# Antibody variants against a Nocardioides DUF5994 family protein

Target, a DUF5994 family protein from Nocardioides: MVTSIGPTPTTPRVALRLRMLDDAGGDRGPHGYWWPQSRDLPLELADLVDGMPPAWGNVLRAVYSPPDWDQRVRRVPVARGTIKTGCFPDDDTQRMQLLMWDHRLLSIVVIPAGSDADEAALTLSRGSGHDEARGGA

Starting antibody Fv: VH: QVQLVQSGAEVKKPGASVKVSCKAFGYTFSRHHIHWVRQAPGQGLEWVGWINPKKGTTNYAQKFQGRVTMTRDTSISTAYMELSRLRSDDTAVYYCARFISVIQSLDIWGQGTMVTVSS VL: DIQMTQSPSSVSASVGDRVTIACRASESTDAVVNWYQQRPGKAPQLLIYADFFLQSGVPSRFSGSGSGTDFTLTINSLQPEDFATYYCQQEYNFRLTFGGGTKLEIK

Modelled complex:
């Protein structure tokens, strides 16, 4: 019997899965939600940086959580050159911080690449239920 | 406005413990580590440690390991530092400060809490 | 751990002078250097972050520079409010290290 020759499964890249919040209220919450397509940090960070909406500008430096990714790297090639990286401690996961060239400090929630697609899409469309305590009343 | 407000001055005897509080206003408390830094009279800044408010995990300077405990209560956006077995060279102003990881800096500081240990 | 050595430990200067404060790391780590200003009796305040960016509200007479192990803070045209103690700082292995401080006094 001939082995069936069906299409080889592929996971082609899709458009960047990022939601930036127009008014993050300064320090009230995250500035964006990002659902990377893999655990390949150089590939996915370049996708984020190169795909950042123009209104948010250019990324100078990023800090990532090592358990979220398959690599630990200090520099990542991007279309405009190279960005430097640092790390959070290992127990501080699912987040990224960006330093922009215009001085803005951006906090990004990283939705794990392997997350349930319906839950990830919901988080991207509505903002997460991640309720972090606010200072004061 | 973003600010950190600390508890008032303490006078303690050697061997006692002190617990300093640091209440955060105007930002999401759990998104940023809180560092504690002390300054003895006439001296420089000395790092004590940090707490991750989201997870409750900590990292202490080796000098303070075994004597310092950092905790938090996220429901009231407050961090705490407790120092035990006090001695006279623990006399210092104790600051809490917010850490911004991507710039590796302390951007907002509390007003400081003077802790005096007198024999 | 990293040692941060500031020099000079103190400096006397007049209003209008240009002052340079040096900070040397014991090894190069690719970490950024931050600078804090502490006025007498007050908490430190972030002055310069990531080597050369001014914190909000910091006047343009302040500037930071350097690379590798050698970093400087420069104050052009000193003003009366600039007489304070200045600290450099780095983070390494999730721990902070401060320089010993430089006290800037009026001449």

The site combined hydrophobic strand residues (L60, V63, L99, L105), basic strand residues (R61, R75, K84) and loops bearing R74, F88, P89, D91, D92 and W101. Antibody residues are marked VH or VL and numbered sequentially along each chain; unmarked residues belong to the target. All structures and effects were computed, and none was measured experimentally.

## 1. VH V102L

The VH V102L form was predicted to grip the target far less tightly than the start. This CDR-H3 valine nestled among R61, A62, V63, Q97, L98 and L99, with backbone hydrogen bonds to R61 and Q97. Leucine gave no reliable model of the complex, suggesting little room for a longer side chain.

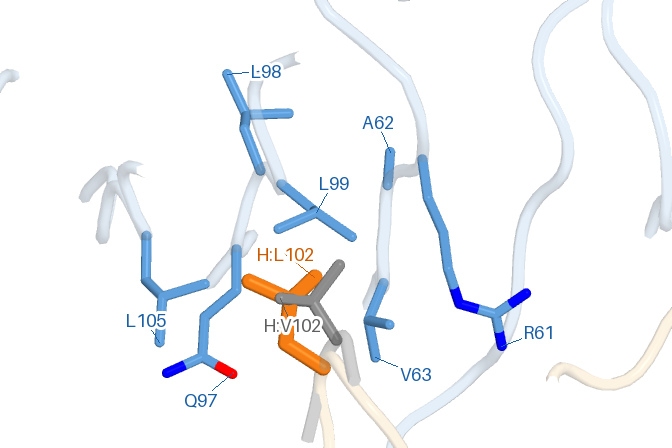
VH V102L beside R61, V63, Q97 and L99, with the old side chain gray, the new one orange and target residues blue. Here and below, any dashes link polar atoms that lie close in one sampled model; the text goes by what most predictions agree on, which may be fewer bonds.

## 2. VL Y49S + VL F94M

Introducing VL Y49S + VL F94M loosened the predicted hold. The framework tyrosine had hydrogen-bonded to the H103 backbone, while the CDR-L3 phenylalanine lay against C87, F88 and P89. The variant could not be placed with confidence, and neither mutation could be blamed alone.

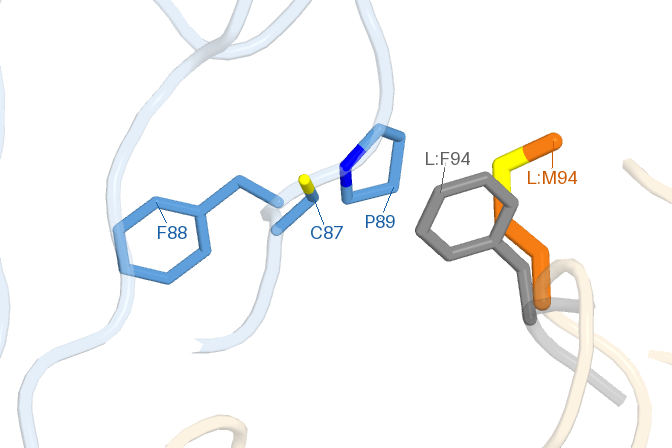
VL F94M beside C87, F88 and P89.

## 3. VL F94L

For the starting binder, VL F94L greatly hindered predicted binding. No dependable bound arrangement emerged. Leucine may have fitted C87, F88 and P89 less well than the flat ring, despite also being hydrophobic.

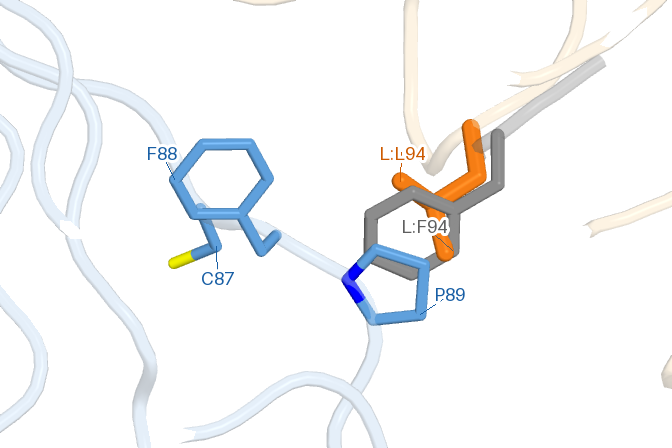
VL F94L with C87, F88 and P89.

## 4. VH S30R

The VH S30R variant showed essentially unchanged predicted binding and was not kept. The CDR-H1 serine grazed E132 and A133, and arginine merely brushed R134. VH S77 lost its hydrogen bond to the R134 backbone at little apparent cost.

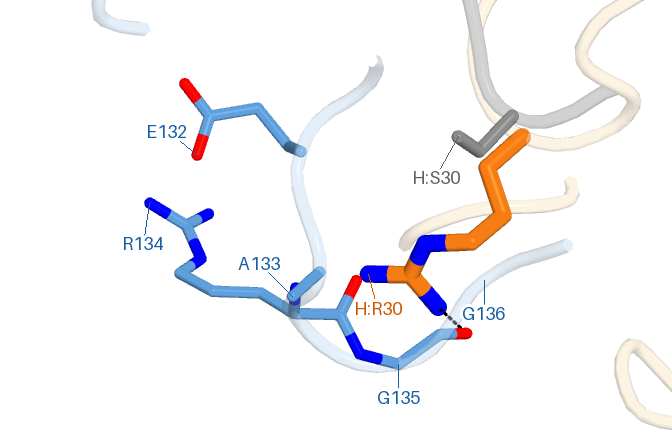
VH S30R near E132 through G136.

## 5. VH S101I + VL F53L

The VH S101I + VL F53L form was predicted to grip more tightly and became the working design. In CDR-H3, isoleucine kept serine's contact with F88 but lost the backbone hydrogen bond to Q97. In CDR-L2, leucine retained L60 and H103 and also reached L99.

The antibody shifted: VH N52 and VH T57 hydrogen-bonded to D90, and VH K55 formed a salt bridge with D92, while VH T57 left D91 and VH R31 lost its backbone bond to R95. Better hydrophobic fit may have contributed, but the mutations were not tested separately.

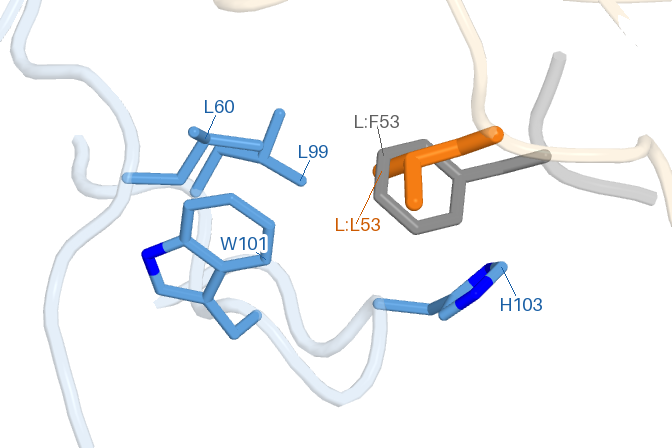
VL F53L among L60, L99, W101 and H103.

## 6. VH Q104D

The change VH Q104D tightened the predicted hold and was carried forward. The CDR-H3 glutamine's hydrogen bond to R61 became a salt bridge, so charge pairing probably helped. VH I101 also gained a backbone hydrogen bond to R61 and contact with V63, while VL V32 lost touch with R61.

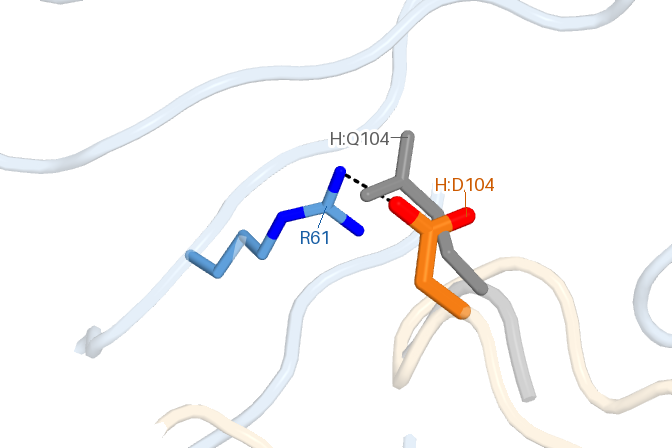
VH Q104D beside R61.

## 7. VL F94I

For the working design, VL F94I was computed to be about binding-neutral and was not adopted. Isoleucine kept P89 but gave up C87 and F88. VH W50 also lost P89, and VH T57 its bond to D90. The contacts did not explain why this was tolerated when leucine was not, though the background had changed in between.

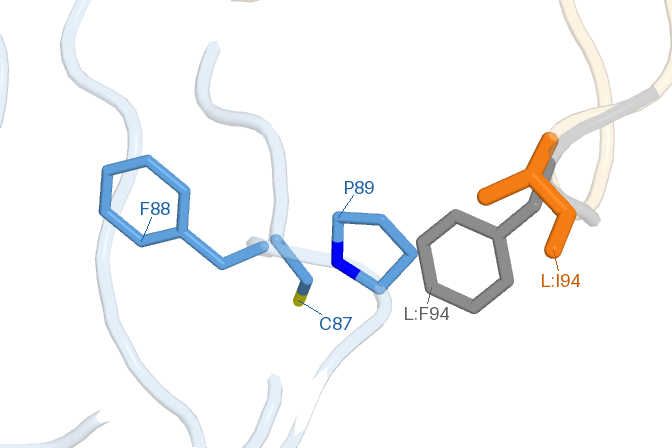
VL F94I near C87, F88 and P89.

## 8. VL D51K

The VL D51K variant showed much poorer predicted binding. The CDR-L2 aspartate had formed a salt bridge with K84, and its replacement left no trustworthy complex. Exchanging attraction for repulsion between lysines was the likely cause.

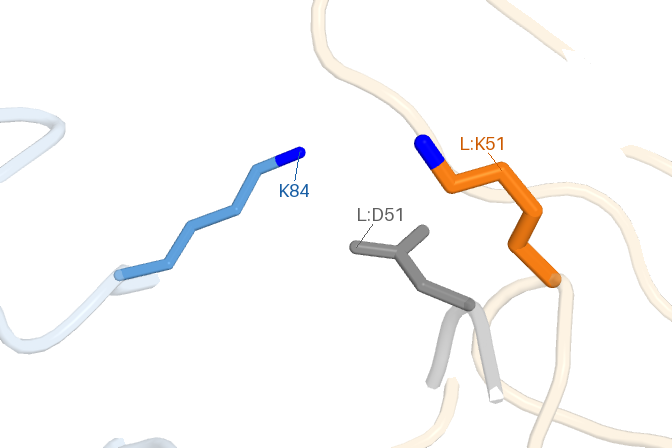
VL D51K beside K84.

## 9. VH S30T

The VH S30T form was predicted to grip more tightly and became the working design. Neither residue at this CDR-H1 position touched the target consistently, and hydrogen bonds from VH R31 to the R28 backbone and from VH T57 to D90 disappeared. The contacts left the gain unexplained.

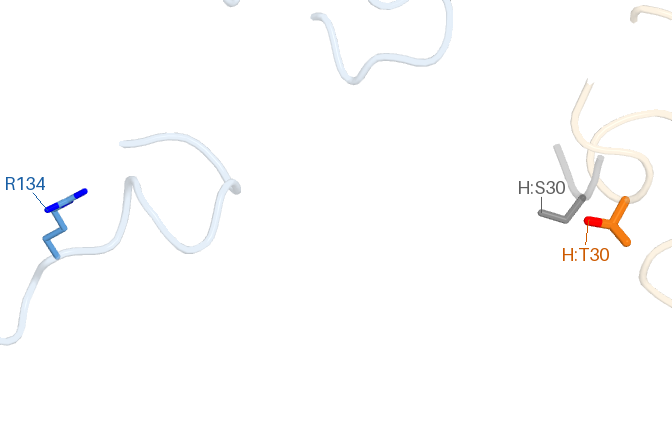
VH S30T near R134.

## 10. VH I101L

With VH I101L, the modelled hold became looser. Both isomers touched V63 and F88 and made the backbone hydrogen bond to R61, so the contacts offered no explanation. Isoleucine's branch next to the backbone may have suited the shape of CDR-H3 better.

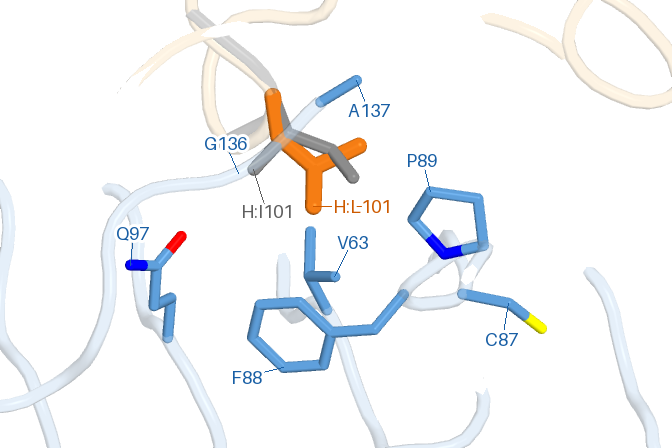
VH I101L with V63, F88, P89 and Q97.

## 11. VH V102D

For this binder, VH V102D severely hindered predicted binding. Valine had sat among V63, Q97, L98, L99 and L105, its backbone bonded to R61. Aspartate yielded no convincing placement, plausibly because burying a charge in this largely nonpolar pocket was costly.

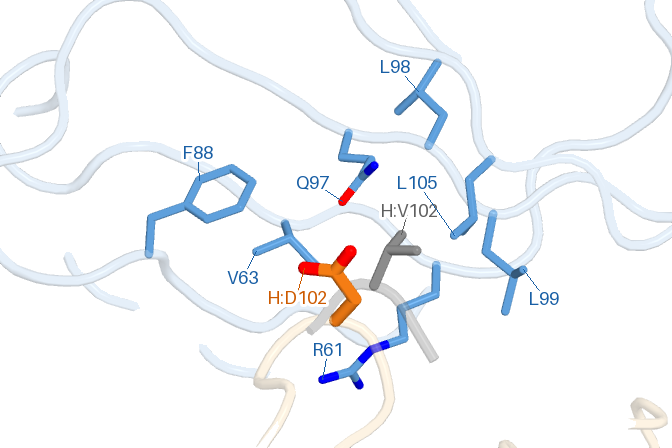
VH V102D among R61, V63, Q97, L98, L99 and L105.

## 12. VL T29I

The VL T29I variant showed about the same computed binding, and threonine stayed. This CDR-L1 position hydrogen-bonded to R74 through its backbone before and after, which probably made the side chain less important.

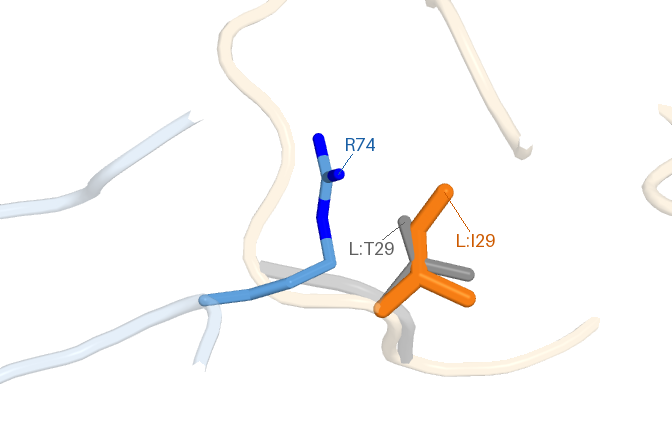
VL T29I beside R74.

## 13. VL D51R + VL F52M

The VL D51R + VL F52M form was predicted to grip far less tightly. These CDR-L2 residues had supplied the salt bridge to K84 and a ring against L60 and W101. The variant's binding mode was uncertain. Charge reversal could have sufficed, as with VL D51K, so methionine's effect remained unknown.

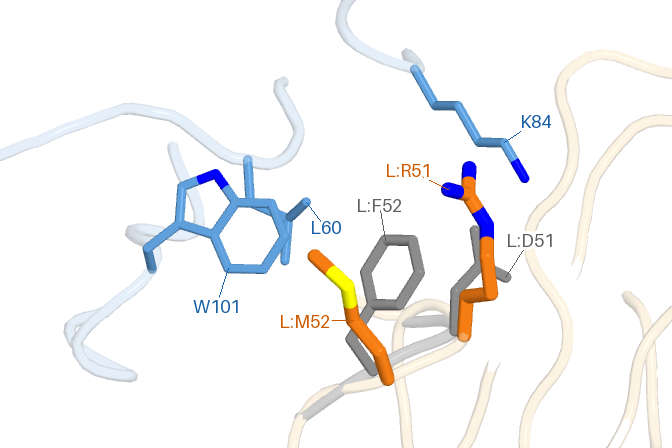
VL D51R + VL F52M laid onto the earlier design's pose, with L60, K84 and W101.

## 14. VH I101Y + VL F94W

Introducing VH I101Y + VL F94W made the predicted hold much looser. Tyrosine kept the R61 backbone bond and F88 contact but traded V63 for P89. Tryptophan added contacts with R72 and P89 and hydrogen bonds to the C87 and F88 backbones.

Elsewhere, VH K55 lost its salt bridge to D92 and VH D104 its close packing against R61. The larger rings may have disturbed the surrounding fit, though their shares could not be separated.

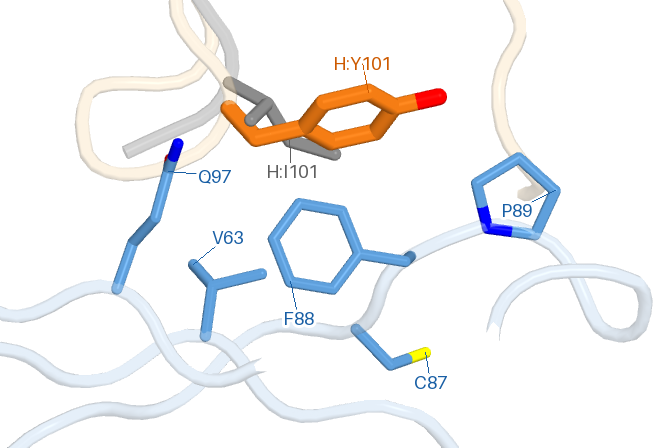
VH I101Y with V63, C87, F88, P89 and Q97.

## 15. VL D30Y

For the working design, VL D30Y was roughly neutral in predicted binding and was not retained. The CDR-L1 tyrosine still lay against R74 and R75 but lacked aspartate's salt bridge to R75. Contact between the ring and the arginines may have compensated.

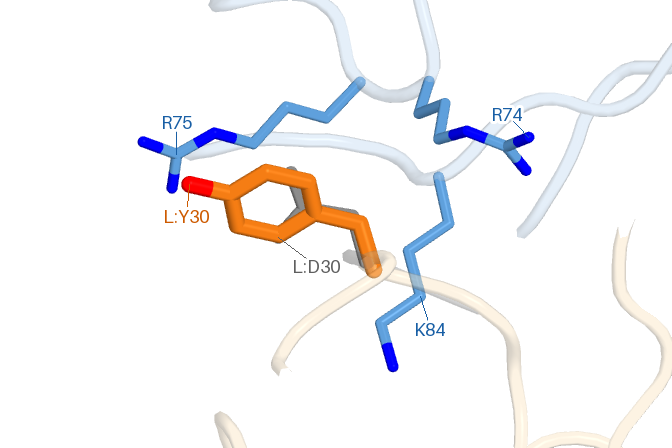
VL D30Y near R74, R75 and K84.

## 16. VH I101E

The VH I101E variant showed poorer predicted binding. Glutamate preserved the backbone bond to R61 and contact with F88 but lost V63, suggesting that a charge suited this nonpolar spot poorly. New hydrogen bonds from VH H33 to D90 and from the VL L54 backbone to H103 did not make up the difference.

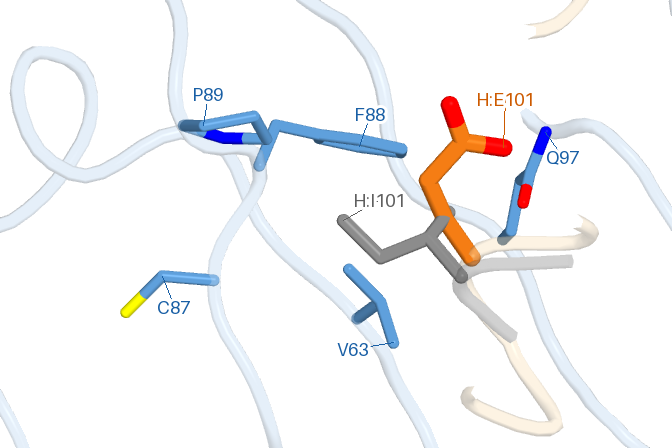
VH I101E beside V63, F88 and Q97.

## 17. VL Y49N + VL A50T

The VL Y49N + VL A50T form was predicted to grip much less tightly. The framework tyrosine had touched L99 and hydrogen-bonded to H103, whereas asparagine made no lasting contact. In CDR-L2, alanine had only skimmed L60 and L99, and threonine hydrogen-bonded to R61.

The antibody moved, gaining VH R31 hydrogen bonds to R28 and R95 and a VH I100 contact with L105. It lost the VH K55 salt bridge to D92, the VH I101 backbone bond to R61 and the VH V102 contact with L98. Either mutation could have driven this rearrangement.

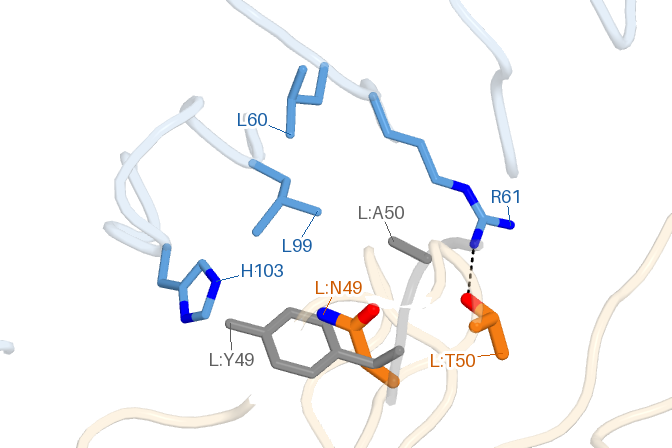
VL Y49N + VL A50T with L60, R61, L99 and H103.

## The resulting design

The best design carried VH S30T + VH S101I + VH Q104D + VL F53L and was predicted to bind far better than the start, with a confidently modelled interface.

Final sequence: VH: QVQLVQSGAEVKKPGASVKVSCKAFGYTFTRHHIHWVRQAPGQGLEWVGWINPKKGTTNYAQKFQGRVTMTRDTSISTAYMELSRLRSDDTAVYYCARFIIVIDSLDIWGQGTMVTVSS VL: DIQMTQSPSSVSASVGDRVTIACRASESTDAVVNWYQQRPGKAPQLLIYADFLLQSGVPSRFSGSGSGTDFTLTINSLQPEDFATYYCQQEYNFRLTFGGGTKLEIK

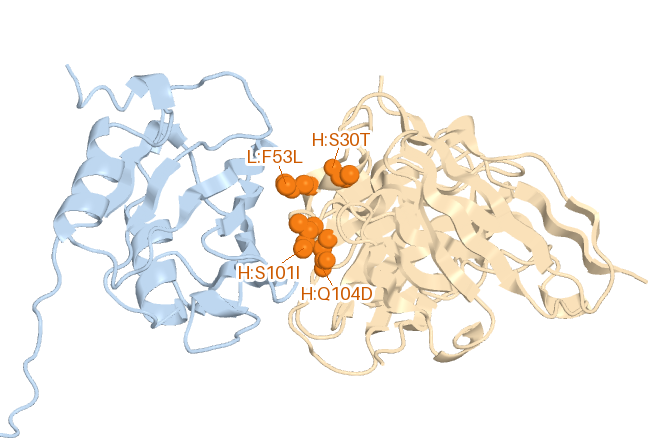
The final complex, with the target pale blue, the antibody pale orange and side chains that differ from the start as orange spheres.

## What the predictions favored

The predictions favored a closely fitted CDR-H3: isoleucine at VH 101 against V63 and F88, valine at VH 102 in the pocket around L99, and aspartate at VH 104 paired with R61. Even leucine was unfavorable at VH 101 and VH 102, as were the acidic residues tried there.

Around that core, they favored an acid at VL 51 facing K84. The best model also placed tyrosine at VL 49 and hydrophobic residues at VL 52 and VL 53 over L60, L99, W101 and H103, although these positions were changed only in paired mutations. Phenylalanine was the safest choice at VL 94, with isoleucine tolerated in one background. Threonine was preferred at VH 30 for no evident reason, while VL 29 and VL 30 each tolerated a substitution.

The main things to avoid, by these predictions, were a positive charge facing K84, extra bulk or charge at VH 102, and new contacts gained at the expense of those CDR-H3 made with R61 and V63.